# A minibinder on glutathione transferase

We start with a 79-residue minibinder whose four helices and tail lie against glutathione transferase from Komagataella phaffii.

The starting design: DDDDDDDEFDEFSDILEWIATTFFGDDFSFEDLIAVFTDNPDEFDDKLDAFLGNPDYIQQLMQQIARIVFGGDYYDDLI

The target: MSTPKIVTSSPKIIVHWLNQSRANYIIWFLEELGLTYEVKVYERDKNMRAPEELKKIHPLGKSPVLEVDGEILAESGYMMSYLLKNYDKDYRLTPSSIALQNKVDYYLHYSEGSFHPPEVMLVVLNVTRKKLPFGIKFLGGKILDAIADNYALPEVVTHLNYLENNLEGQEYFCGDKLSAADIILSFPLRNSLKLLRNPERERKNYPNVLAWLDRISKREGYKKAQEMDKEHPAKF

Computed backbone of the complex, before any changes:
Amino acid sequence: MSTPKIVTSSPKIIVHWLNQSRANYIIWFLEELGLTYEVKVYERDKNMRAPEELKKIHPLGKSPVLEVDGEILAESGYMMSYLLKNYDKDYRLTPSSIALQNKVDYYLHYSEGSFHPPEVMLVVLNVTRKKLPFGIKFLGGKILDAIADNYALPEVVTHLNYLENNLEGQEYFCGDKLSAADIILSFPLRNSLKLLRNPERERKNYPNVLAWLDRISKREGYKKAQEMDKEHPAKF
Amino acid sequence: DDDDDDDEFDEFSDILEWIATTFFGDDFSFEDLIAVFTDNPDEFDDKLDAFLGNPDYIQQLMQQIARIVFGGDYYDDLI
Repeated sequence: MSTPKIVTSSPKIIVHWLNQSRANYIIWFLEELGLTYEVKVYERDKNMRAPEELKKIHPLGKSPVLEVDGEILAESGYMMSYLLKNYDKDYRLTPSSIALQNKVDYYLHYSEGSFHPPEVMLVVLNVTRKKLPFGIKFLGGKILDAIADNYALPEVVTHLNYLENNLEGQEYFCGDKLSAADIILSFPLRNSLKLLRNPERERKNYPNVLAWLDRISKREGYKKAQEMDKEHPAKF
Repeated sequence: DDDDDDDEFDEFSDILEWIATTFFGDDFSFEDLIAVFTDNPDEFDDKLDAFLGNPDYIQQLMQQIARIVFGGDYYDDLI
């Protein structure tokens, strides 16, 4: 084997992009860094599952997956840290202080490890409720609603309150500049608000999050990521 | 179509049978669970609350539901 490859200033990036997934914010992240990339599109089937072809890229088969000069990267937090360390030489998303960099690292772990799991539970419960056969719809619905009301919703609401408070007095999660923390939180925060029992009423409890969403939605990279989602709508 | 509905009903009834024996005891069947739900809703609610107090049961249930509804063993593949 040859010596380790020298990191180039203009890497070849391929995004293995799954529709209706966290891959949305990887597009936004790459746009903010000003990096050039290709997109390979994978679409969820009618059961919302990723195609088996994605498992050929990485054995865990979960989106997003990146290729950077042939190196396969998985795990959203890791790939963001990797790209910041190796390719954010202009410090577009890297805060100037170690304290703020540590806070970005915290949110990269928090988003995937703490916030995302109860959100997924709500998605499963909501889709299952819609699919219940007529003969067990009332009994099954009672059980699913009890799980949502006693486990998933209280936990999501706890996280929403936490993030709402963390934004008090500042424009972004790590201060007055956009960072990877905002990008990795964008997908689960946007989606969690839609999963509340009465979303239009309840989202009003989170004015800092709403102001933050309005602020980030104006960024060109965010808009490009959203346009890609619109081009590949859910089949389910 | 009718075959898809019948398959999902059978799989959901198997889950409800597991719930019946787990929540209410080895003597309870799916039909007994329906009967309690219909005829004695306060008892049903008490038993359901007891079940919800066990996170391992909730995790097992969510994995079973995800398998049936989304066609796989990987609950966390959905997002």

Every structure and binding outcome here is a computer prediction, not a measurement.

The binder's first three helices cover a largely hydrophobic stretch of the target, including I136, L139 and I143. Helix 4 rests on the target's V124, T128 and I147, and the tail reaches the target's R44 and H116.

Each candidate is made from the best design so far, the template, and compared with it. Residues are the binder's unless I assign them to the target.

## The edge of helix 1, helix 4 and the tail

We begin with E8L and I68V, whose predicted affinity exceeds that of the template. Position 8, in helix 1, only grazes the target's K131 and P133, before and after. Position 68, in helix 4, has no lasting contact either way. The contacts don't explain the gain, but both edits enter the template.

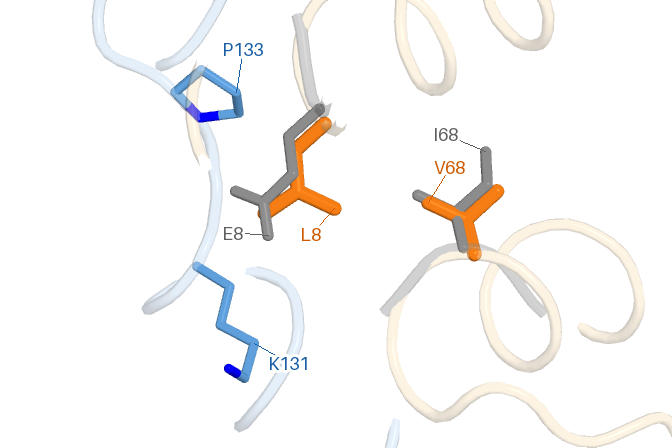
E8L and I68V, with old side chains gray, new ones orange, and the target's K131 and P133 blue. Dashes in these pictures mark polar contacts in a single prediction; the text counts only contacts that most of the models share.

The modeled complex suggests that F70K with D76K greatly loosens binding. F70, in helix 4, lies against the target's M48, R49, V124 and V127, with a backbone hydrogen bond to that arginine. Lysine keeps none of this, plausibly because its charge suits the mostly nonpolar patch poorly. D76, in the tail, had little contact to lose, so I suspect F70K more.

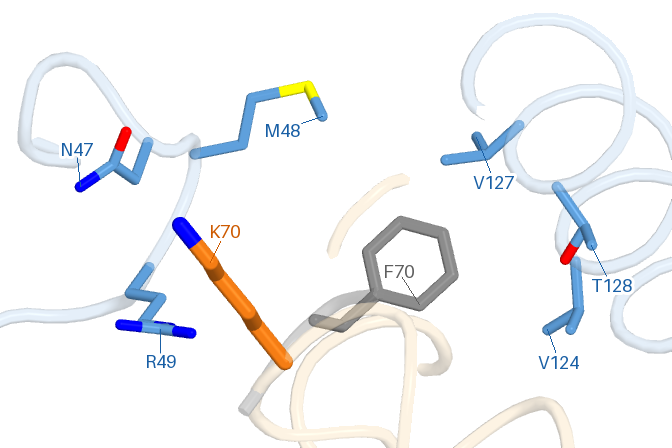
F70K beside the target's M48, R49, V124 and V127.

If the binder is given L61I and D77E, it is expected to bind worse. In helix 4, L61 rests on the target's I147, which the differently branched isoleucine hardly reaches. In the tail, the longer glutamate loses D77's salt bridge to the target's R49 and its backbone hydrogen bond to the target's R44. Either edit could be responsible.

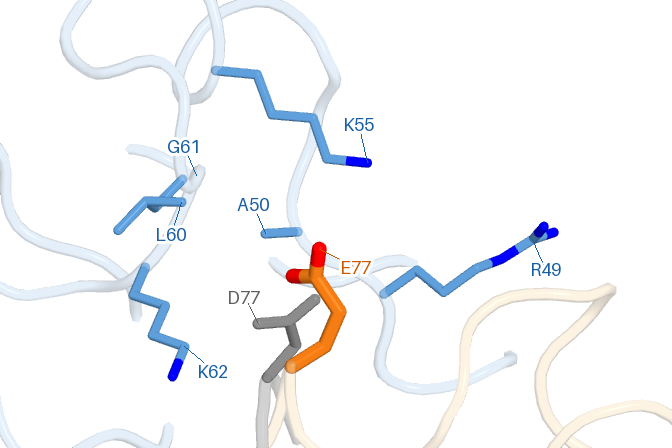
D77E near the target's R49, A50, K55 and K62.

## Helices 3 and 4 and their neighbors

Judged against the template, L52M with I65N confers sharply diminished predicted binding. L52, in helix 3, sits on the target's A146 and I147, and I65, in helix 4, on the target's T128. This candidate cannot be placed reliably, so its contacts are unknown. Burying a polar asparagine may be costly.

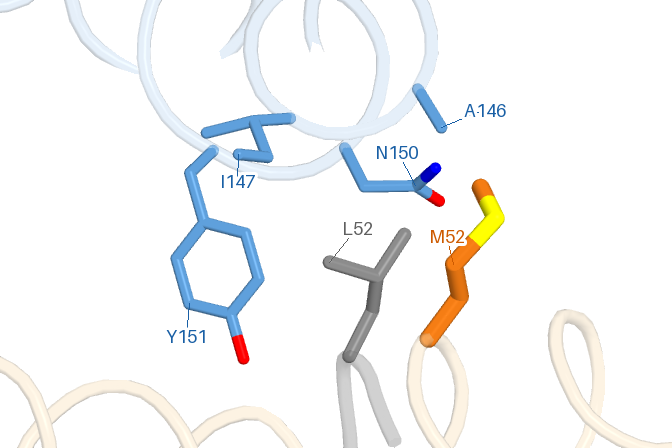
L52M, overlaid on the earlier design's pose, with the target's A146, I147, N150 and Y151.

The pair I58M and Y75I is predicted to be roughly binding-neutral. Methionine in helix 4 keeps the target's I147 and Y151 and adds its M121. Isoleucine in the tail covers the target's V120 and V124, as tyrosine did. Other contacts come and go, perhaps canceling out, and the template stays.

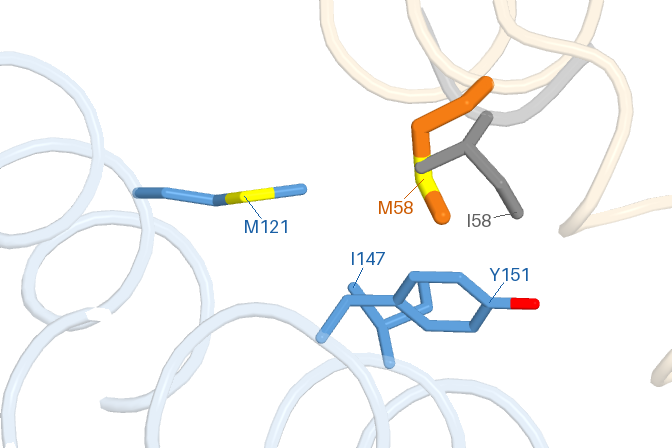
I58M with the target's M121, I147 and Y151.

Here we examine D45E with L78F. Modeled binding is essentially unaffected. Either acid in helix 3 forms a salt bridge with the target's K142. In the tail, phenylalanine gives up the target's M48 and a backbone hydrogen bond to its R44, but finds its V123. That looks like an even trade, and neither edit is kept.

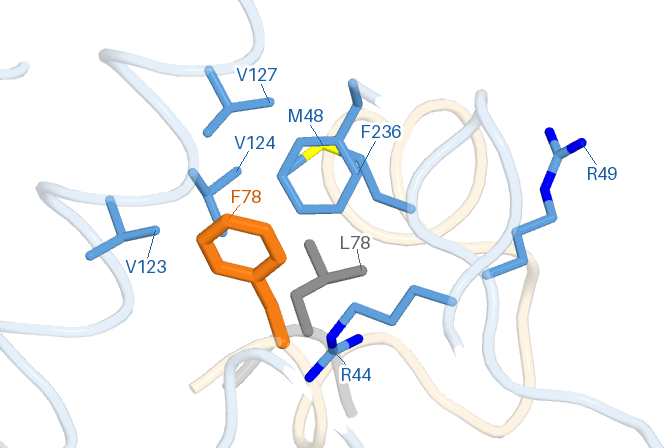
L78F among the target's R44, M48 and V123.

The computed affinity with F44V and F70L trails the template's by a wide margin. F44, in helix 3, covers the target's L139 and I143, while F70 fills the patch around the target's V124. No dependable pose emerges. Replacing both rings with smaller side chains probably removes too much hydrophobic packing.

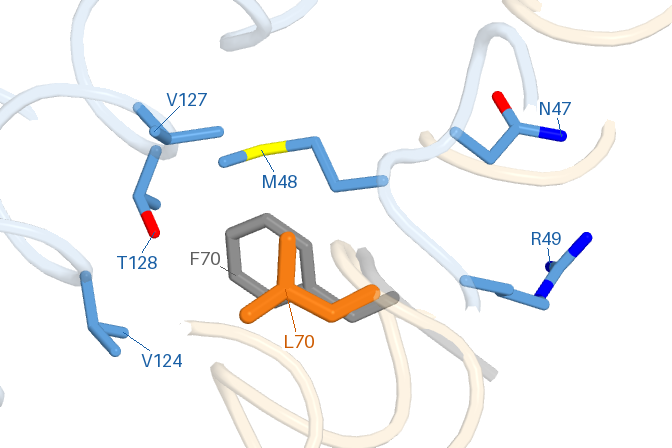
F70L with the target's M48, R49, V124 and V127.

## Helices 1 and 3 and the tail

The modeled complex suggests that L8F with L78I loosens binding. Phenylalanine now settles on the target's K131, L132 and P133, and isoleucine preserves leucine's contacts with the target's R44 and M48. However, F12 loses the target's P133, and D77 its hydrogen bond to the target's R44. The new ring may compete with its neighbor, though we can't separate the edits.

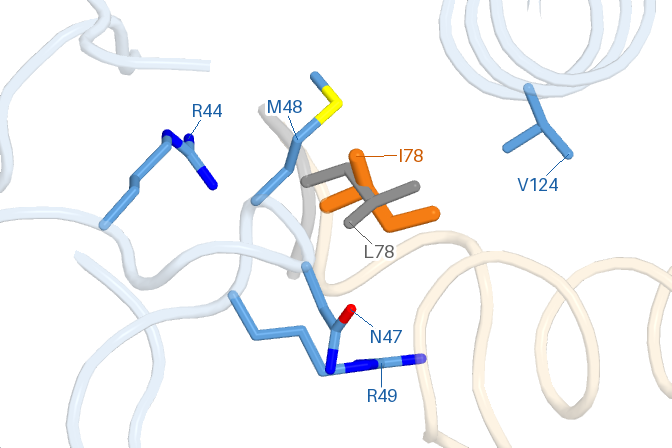
L78I beside the target's R44 and M48.

Give the binder L48G and G71Y, and it is predicted to bind far worse. Tyrosine, just past helix 4, reaches the target's N47, but glycine abandons L48's hold on the target's I143 and A146. Nearby, F44 loses the target's L139, and D45's salt bridge disappears. Glycine may both leave a gap and unsettle helix 3.

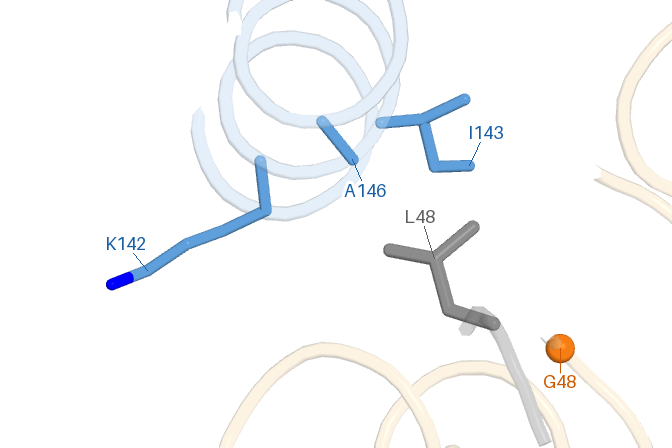
L48G opposite the target's K142, I143 and A146.

Against the template, F12W with I79L confers improved predicted binding. Tryptophan in helix 1 offers a broader ring to the same target residues, T128, L132, P133 and I136. The terminal leucine retains the target's H116, V120, V123 and F187, adds its E119, and forms a backbone-to-backbone hydrogen bond with its R22. Either could help, and both are carried forward.

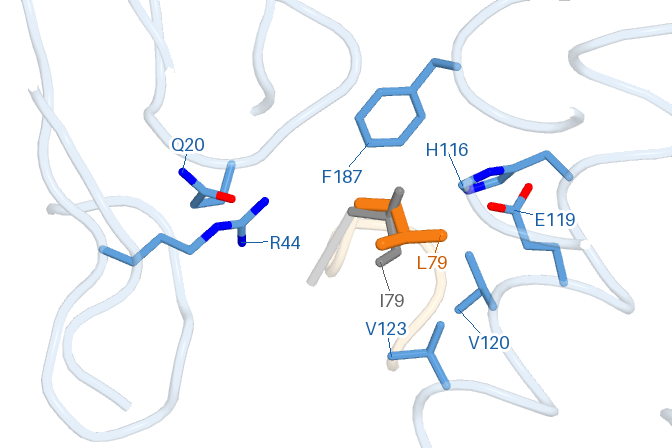
I79L among the target's H116, E119, V120, V123 and F187.

## The hydrophobic face of the helices

F70L with D77E is a large predicted loss for binding. Leucine keeps the target's M48 and the backbone hydrogen bond to its R49, but misses its V124 and V127. Glutamate moves the salt bridge from the target's R49 to its K55. I infer that reach matters here, even when hydrophobicity and charge are conserved.

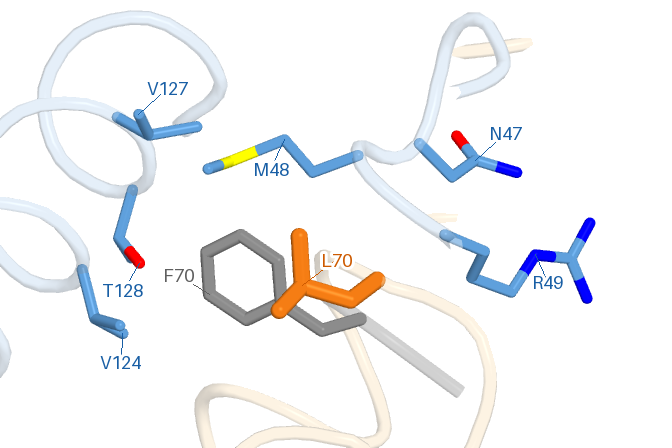
F70L near the target's M48, R49, V124 and V127.

Now consider L48A with F70L. Computed binding is greatly diminished. In the template, L48 touches the target's K142 and A146, and F70 spans the target's M48, V124 and V127. The candidate's placement is too uncertain to read, but shrinking both side chains plausibly leaves these patches poorly covered.

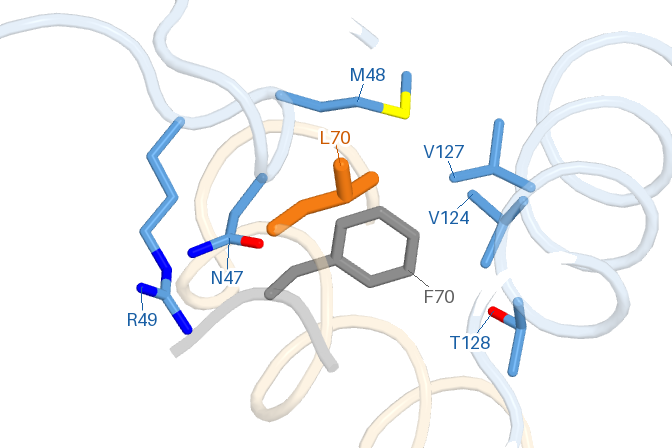
F70L alongside the target's M48, V124, V127 and T128.

The predicted affinity conferred by L33F and I65A falls far below the template's. Phenylalanine in helix 2 keeps the target's L139 and adds its I143, while alanine scarcely reaches the target's T128, where isoleucine sat. That lost packing may outweigh the addition, or the ring itself may fit badly.

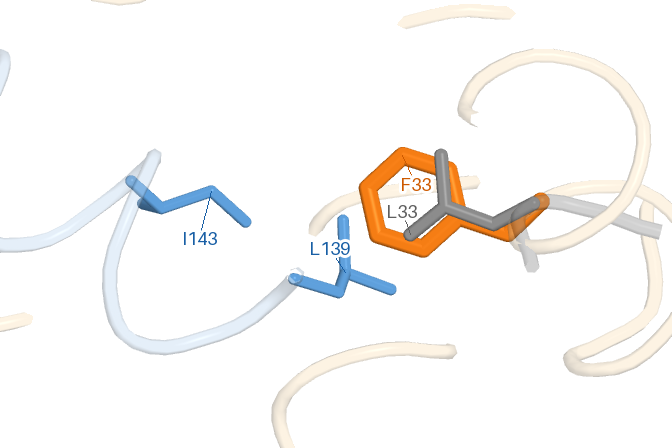
L33F with the target's L139 and I143.

The modeled complex suggests that D39N with L52T tightens binding. Position 39, in helix 2, has no persistent target contact in either form. Threonine still covers the target's A146 and I147, and exchanges a backbone hydrogen bond to its Y151 for a hydrogen bond to its N150. I19 and L48 also gain the target's I143. A small hydroxyl-bearing residue may suit this partly polar edge, although D39N could contribute. Both edits join the template.

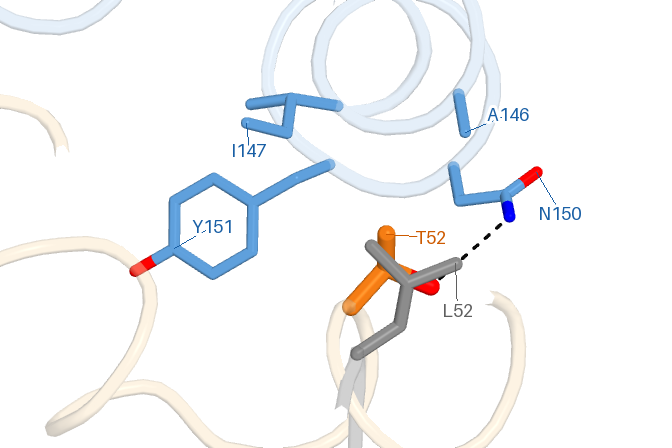
L52T beside the target's A146, I147, N150 and Y151.

If the binder receives W12L and L33F, it is expected to bind much worse. Leucine holds the target's P133 and I136 but loses its T128 and L132. Phenylalanine again adds the target's I143, while F44 loses that residue and F30 loses the target's I136. Reduced coverage at position 12 and crowding at 33 are both plausible causes.

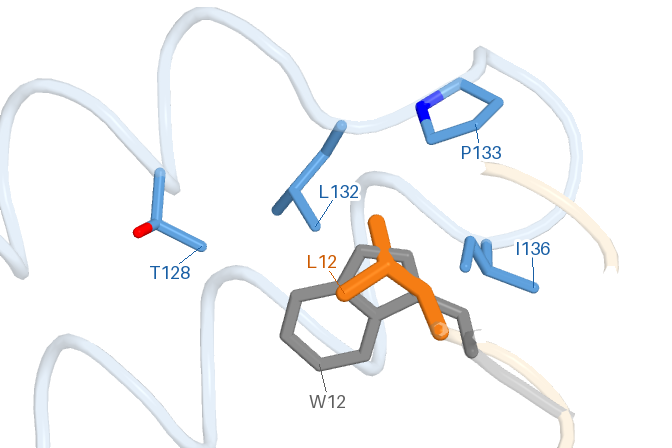
W12L with the target's T128, L132, P133 and I136.

## The whole interface

The best design carries E8L, F12W, D39N, L52T, I68V and I79L. It is predicted to bind far better than the start, and its interface is modeled with confidence.

Its sequence: DDDDDDDLFDEWSDILEWIATTFFGDDFSFEDLIAVFTNNPDEFDDKLDAFTGNPDYIQQLMQQIARVVFGGDYYDDLL

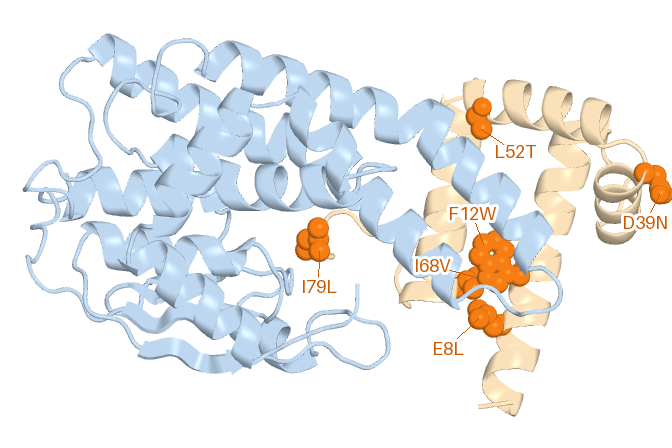
The final complex, with the target pale blue, the binder pale orange, and side chains changed from the start as orange spheres.

So what does this target want? The edits came in pairs, so my readings of single positions are inferences.

The predictions favor broad hydrophobic coverage: a large aromatic at 12 against the target's L132 and P133, and phenylalanine at 70 across the target's M48, V124 and V127. They favor keeping F44 and L48 over the target's I143, and I65 on its T128. Around that core, they favor an acid at 45 for the target's K142, threonine at 52 for its N150, aspartate at 77 for its R49, and leucine at 79 near its V120 and F187. Positions 58, 75 and 78 appear to accept some other hydrophobic residues.

They argue against shrinking the hydrophobic anchors, putting polar residues at 65 or 70, lengthening the acid at 77, or adding a ring at 33. An extra contact does not guarantee better predicted binding, so always check what its neighbors give up.